# Mutating a minibinder against an antibiotic biosynthesis monooxygenase

The starting design is a 94-residue helical minibinder set against an antibiotic biosynthesis monooxygenase from Actinomycetes. Every structure and binding effect described here is calculated, and none is measured.

Target sequence: MVPLIAIVELHIDVTKADDAKTAIREMLSETRSFDGCERVDVLVDQDDPGHLRLYEVWETKEHNAAYSQWRRGPGRSTSLGPLLTTTPASAKFAVDDSI

Starting binder: RLAEIEAKLAALAEAASKDSSRLENALEDMLDNIMLVADEPALLAKSIEENVAKLEEVIKTVKKEEGGDPDIKQIIKDIEDVIKEAKEYAKELQ

This is the structural model for those sequences.
């Protein structure tokens, strides 16, 4: 089984940073508890405090897919969207141990 | 209407998983991206437009490399139908 890395780009409204960080913390509490989630790091751009990147490590692609499916239904959150300034973007990567 | 589009995208990602990881991944990325802004009509419309553009580019690549495969042809046709629906929905949001 190959680990899946998900990277999520977020741009938060810095005038609402406390609310945005609270919303992210609450969502990530659920993410970190989800089956197969090994770690989530919240990275902050050193030159732009509103630019965040979630670095997620999943045991398998299937674990991440199950999490995403849950987040689209019972786990749907409406708290973060109003606090963003641009559309989020995600990208998925497999680890290449040969390099 | 969003839920209906999401359900179609999810079903197509599942169908694509056997034949094209590129199509599967692009569909899953779109689903992940749009759900975060589902309650913000302006951001949702922009996210749909951006992800549709990415999906269209992936379709072009897959057509060049695998376009003769009938299962891939059918998946692409079904994706193109949902793209049309998603673009119409994005226009309505604006």
């Amino acid at each position: 089984m190959v680990p899946l890395i998900a990277i999520v780009e977020l741009h938060i409204d810095v005038t609402k940073a406390d609310d945005a960080k609270t919303a992210i913390r609450e969502m990530l509490s659920e993410t970190r508890s989800f089956d197969g989630c090994e770690r989530v790091d919240v990275l902050v751009d050193q030159d732009d405090p509103g630019h965040l990147r979630l670095y997620e490590v999943w045991e398998t692609k299937e674990h991440n897919a199950a999490y995403s499916q849950w987040r689209r239904g019972p786990g749907r959150s409406t708290s973060l969207g109003p606090l963003l300034t641009t559309t989020p973007a995600s990208a998925k990567f497999a680890v290449d141990d040969s390099i | 209407r969003l839920a209906e589009i999401e359900a179609k995208l999810a079903a197509l990602a599942e169908a694509a998983s056997k034949d094209s990881s590129r199509l599967e991944n692009a569909l899953e990325d779109m689903l992940d991206n749009i759900m975060l802004v589902a309650d913000e009509p302006a951001l949702l419309a922009k996210s749909i437009e951006e992800n549709v553009a990415k999906l269209e580019e992936v379709i072009k690549t897959v057509k060049k490399e695998e376009g003769g495969d009938p299962d891939i042809k059918q998946i692409i046709k079904d994706i193109e139908d949902v793209i049309k629906e998603a673009k119409e929905y994005a226009k309505e949001l604006q």

The binder's second helix supplies much of the interface. Its L31 and M35 rest against target R72, N33 hydrogen-bonds to target S90, and L36 and V37 lie on target P88. In the following loop, binder D39 meets target T78, and E40 meets target G81 and P82. From the third helix, L43, K46, S47 and E50 line the target loop carrying L84, T86 and T87. Salt bridges link binder E6, E24 and D32 to target R76, K61 and K92, respectively.

## 1. S47N

S47N is predicted to destabilize the complex relative to the starting design. The third-helix serine rests against target T87, and asparagine keeps that contact while adding a hydrogen bond. However, binder E50 loses its own hydrogen bond to T87, so the longer amide may simply displace a better partner.

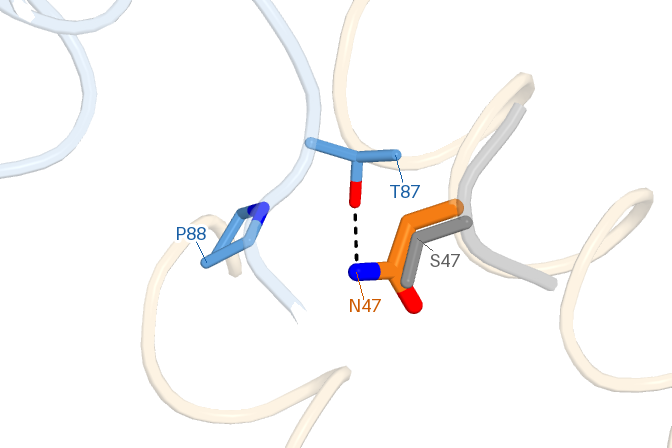
Binder S47N beside target T87 and P88, with the old side chain in gray, the new one in orange and target residues in blue. Dashes in these pictures mark polar contacts in a single prediction; the text counts only contacts that most of the models share.

## 2. L31Y

L31Y is predicted to diminish binding sharply. Leucine on the second helix lies against target R72, but with tyrosine the binder cannot be placed reliably, leaving no new contacts to interpret. The aromatic ring may be too bulky for this spot.

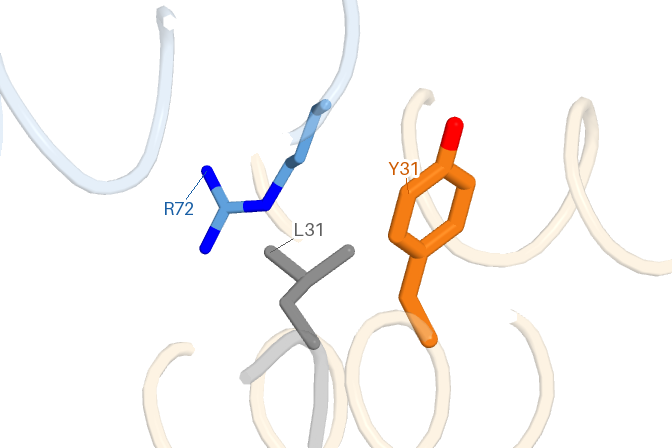
Binder L31Y with target R72.

## 3. E28L

With E28L, predicted binding is essentially unchanged. This second-helix glutamate only grazes target K61, and leucine finds no lasting partner. Binder N25 also loses its hydrogen bond to K61, apparently at little cost. The starting design remains the running best.

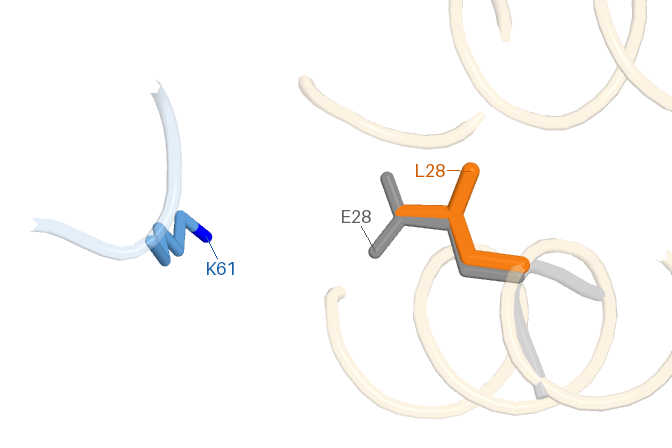
Binder E28L with target K61.

## 4. N33M

N33M is predicted to stabilize the complex, and it becomes the running best. Asparagine on the second helix touches target A89 and hydrogen-bonds to S90, including its backbone. Methionine gives up those bonds and stretches across P88, A89 and S90. A flexible nonpolar chain probably covers the proline and alanine better than an amide does.

Other contacts shift too. Binder E28 forms a salt bridge with target R72, and D39 replaces E6 as the partner of target R76. Binder M35 leaves target R71, and D39 leaves T78.

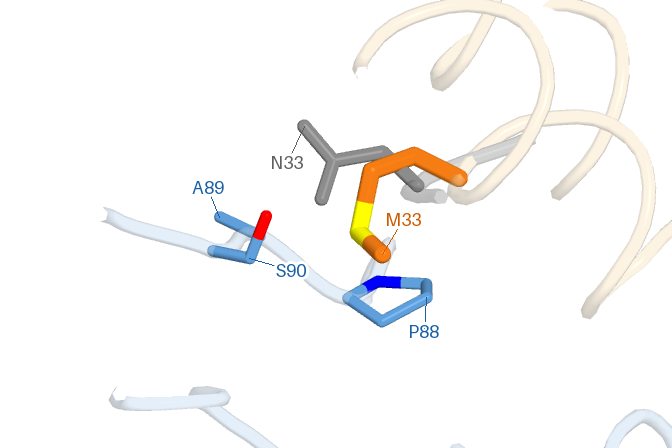
Binder N33M with target P88, A89 and S90.

## 5. V37A

Predicted binding is much weaker with V37A. Valine on the second helix sits on target P88, whereas alanine makes no stable target contact. Binder E40 also slips off target P82, and the arginine salt bridges revert to their starting pattern. The branched side chain seems necessary to reach the proline ring.

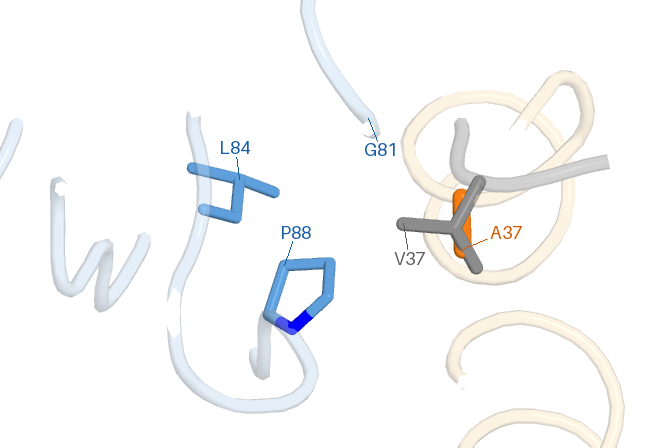
Binder V37A with target G81, L84 and P88.

## 6. L43H

L43H is predicted to be very harmful. The third-helix leucine spans target L84 and T86, while histidine retains only L84. A flat, polar ring is probably a poor substitute for an aliphatic chain on this patch.

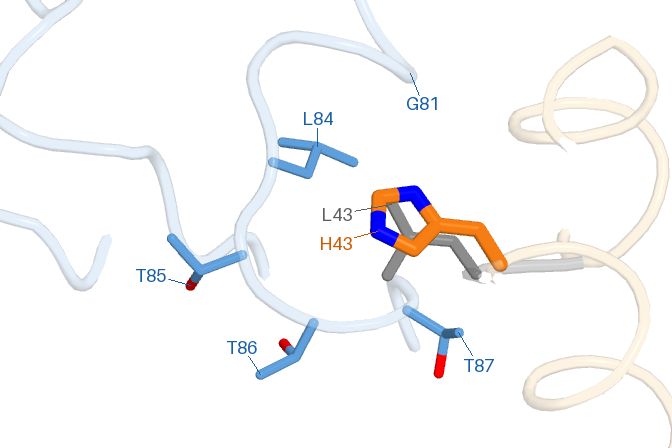
Binder L43H with target G81 and L84 through T87.

## 7. D39E

D39E is predicted to be harmless, with no clear gain over the running best. Both acids at this loop position form a salt bridge with target R76. The longer glutamate also reaches target T78, while binder E28 loses its bridge to R72. The site appears to accept either length of acid.

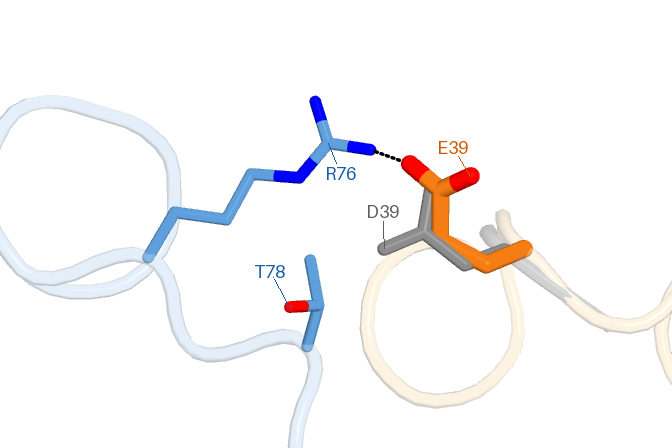
Binder D39E with target R76 and T78.

## 8. L36E

L36E is predicted to diminish binding. Glutamate still touches target P88 from the second helix, as leucine does, and the hydrogen bond to target T87 passes from binder E50 to S47. The likely cost is a charged group placed against a nonpolar ring, with no salt bridge to compensate.

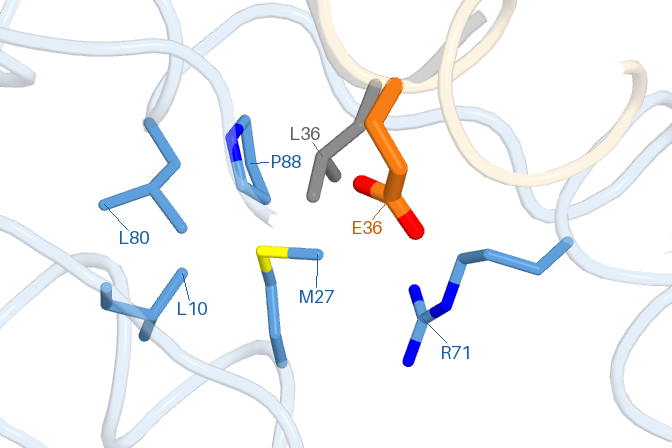
Binder L36E with target L10, M27, R71, L80 and P88.

## 9. D69N

D69N leaves predicted binding about where it was. Neither aspartate nor asparagine in this binder loop holds a contact with the target, so removing the charge has little to act on.

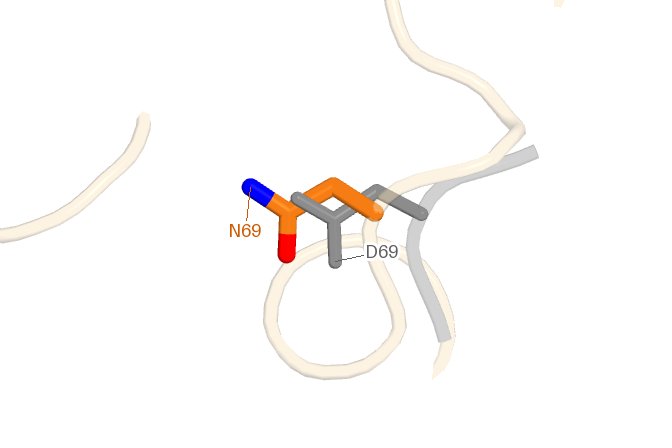
Binder D69N, with no target residue near enough to be shown.

## 10. L31A

Predicted binding is stronger with L31A, which joins N33M in the running best. Alanine keeps leucine's contact with target R72. Binder E6 now lies against that arginine and forms a salt bridge with it, while binder A38 gains contact with target R76. Binder E28 loses its bridge to R72, and D32 its hydrogen bond to target S68.

Together with the tyrosine result, this suggests that space is tight at position 31, and that a small side chain lets R72 settle among its other partners.

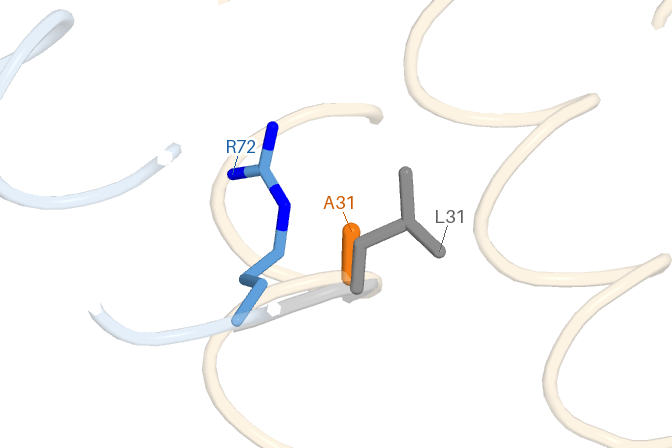
Binder L31A with target R72.

## 11. M35R

M35R is predicted to destabilize the complex substantially. Methionine on the second helix lies along target R72, but the new arginine contacts target R76 instead. Binder E6 loses R72 and A38 loses R76. New contacts from binder D32 to target S68, and from D39 to target G81 and P82, do not make up the difference. A positive charge near these target arginines is plausibly repelled.

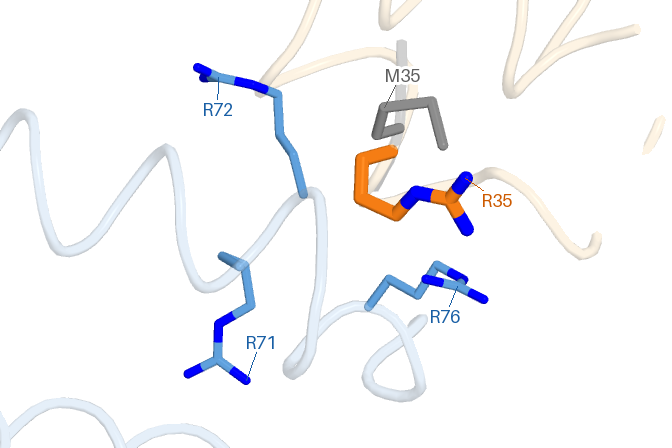
Binder M35R with target R71, R72 and R76.

## 12. S47T

S47T makes little difference to predicted binding. Serine rests on target T87, whereas threonine only brushes T87 and P88. Elsewhere, binder D29 reaches target S90, D32 regains S68, and M35 replaces A38 against R76. Unlike asparagine, this compact hydroxyl residue leaves the hydrogen bond between binder E50 and target T87 intact, which may explain why it is tolerated.

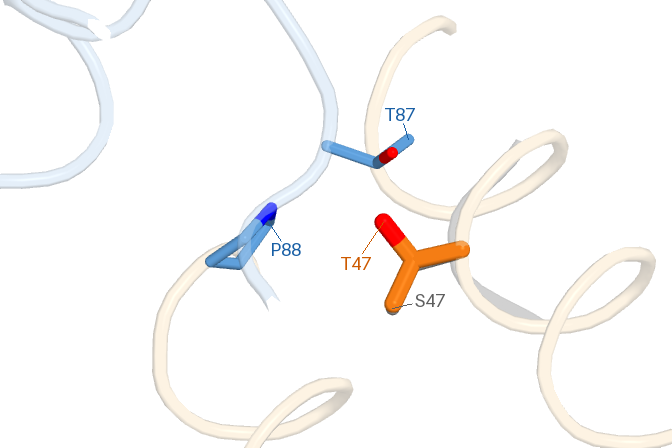
Binder S47T with target T87 and P88.

## 13. E28Q

E28Q is predicted to be neutral. In the running best, glutamate only skims target A65 and R72. Glutamine hydrogen-bonds to target N64 and nestles against A65 and S68, while binder D32 regains S68 and A38 loses R76. The added contacts bring no clear benefit, so, as with leucine, this position seems to contribute little.

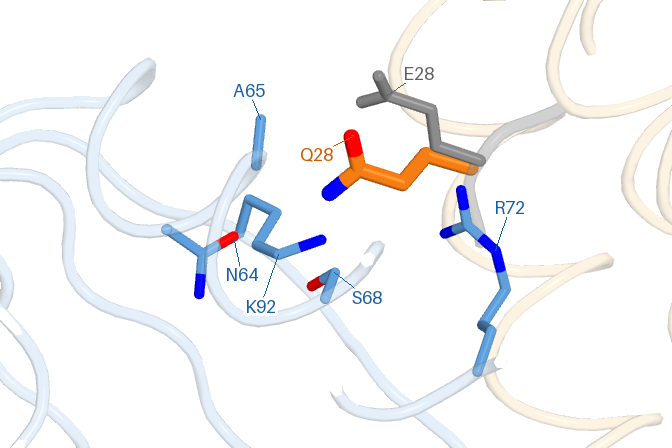
Binder E28Q with target N64, A65, S68, R72 and K92.

## 14. M33N

Restoring asparagine with M33N is predicted to diminish binding greatly. Methionine covers target P88, A89 and S90, but asparagine now touches only P88 and does not recover its original hydrogen bonds. Binder L36 gains target L80, and K46 loses a hydrogen bond to target T86. The reversal supports the value of a long nonpolar chain here, with A31 present as well.

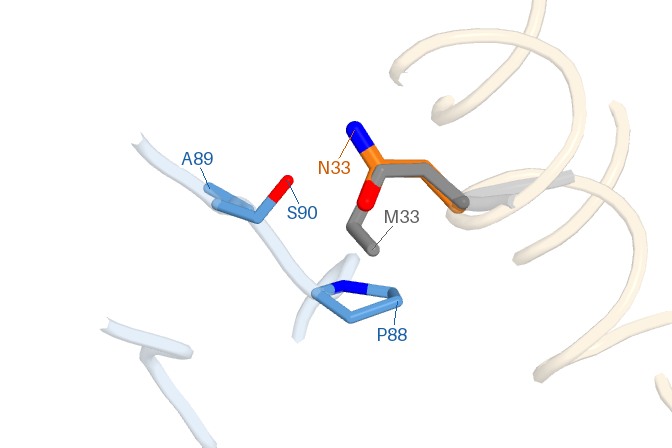
Binder M33N with target P88, A89 and S90.

## 15. D69N

Tried on the running best that now carries A31, D69N is again predicted to be harmless. The loop position has no persistent target contact with either side chain, and the mutation is not kept.

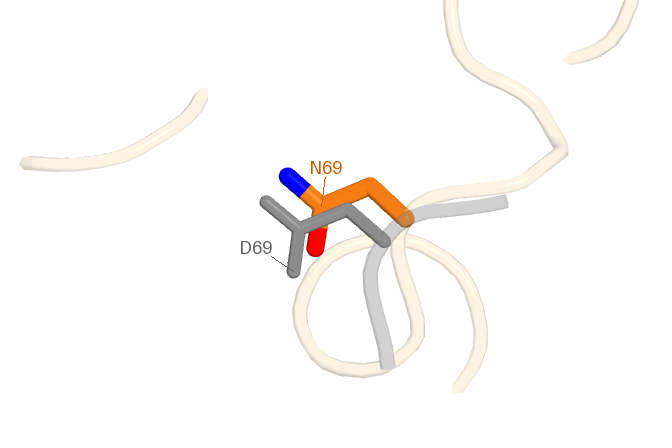
Binder D69N, too far from the target for any of its residues to be drawn.

## 16. D32L

For D32L, predicted binding is far weaker. In the running best, this second-helix aspartate forms a salt bridge with target R72. Leucine touches target S68, R71 and R72 but cannot pair with a charge. Binder A38, K46 and E50 also lose contacts with target R76, T86 and T87, respectively. Broader nonpolar contact seems a poor trade for an acid beside these arginines.

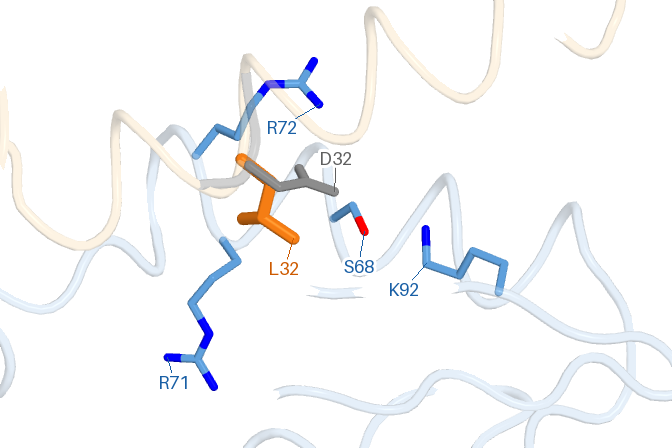
Binder D32L with target S68, R71, R72 and K92.

## 17. E40L

E40L is predicted to be strongly harmful. Glutamate and leucine both lie against target G81 and P82 from the binder loop. Elsewhere, binder D32 regains target S68 and A38 loses R76, but the same exchange accompanies E28Q without a penalty. The contacts do not explain this result.

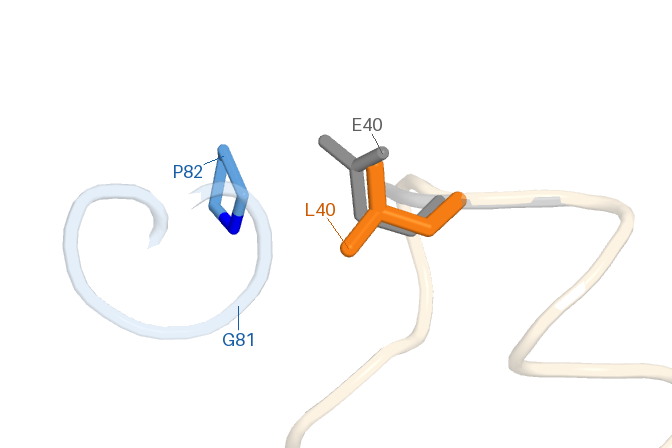
Binder E40L with target G81 and P82.

## The final design

The best design overall carries L31A/N33M. Its interface is modelled with confidence, and its predicted binding is much stronger than that of the starting design.

Final binder: RLAEIEAKLAALAEAASKDSSRLENALEDMADMIMLVADEPALLAKSIEENVAKLEEVIKTVKKEEGGDPDIKQIIKDIEDVIKEAKEYAKELQ

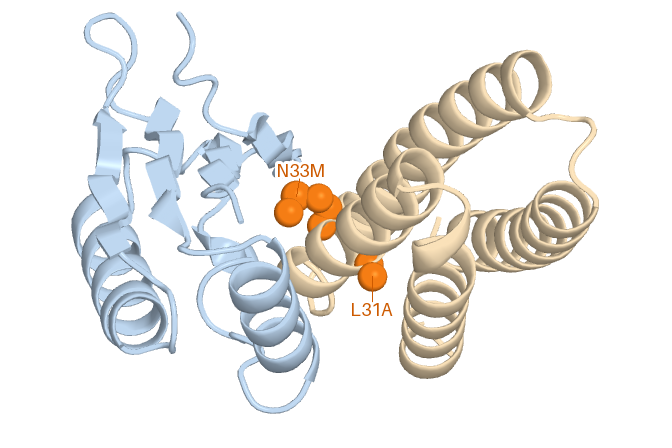
The final complex, with the target in pale blue, the binder in pale orange and the changed side chains, A31 and M33, as orange spheres.

## What this target wants from a binder

Along the target stretch from L84 to S90, the predictions favor nonpolar binder side chains with enough reach: methionine at 33 across P88 to S90, leucine at 36 and valine at 37 on P88, and leucine at 43 on L84 and T86. Polar or charged replacements at 33, 36 and 43 fare worse, as does shortening 37.

Around target R72 and R76, they favor a small residue at binder position 31, uncharged methionine at 35, and acids at 6, 32 and 39, with either aspartate or glutamate serving at 39. Tyrosine at 31, arginine at 35 and leucine at 32 are the choices to avoid.

Binder position 40 is predicted to do much better with glutamate than with leucine, for unclear reasons. Position 47 accepts serine or threonine beside target T87 but does less well with asparagine. Positions 28 and 69 tolerate the substitutions tried, with no predicted gain.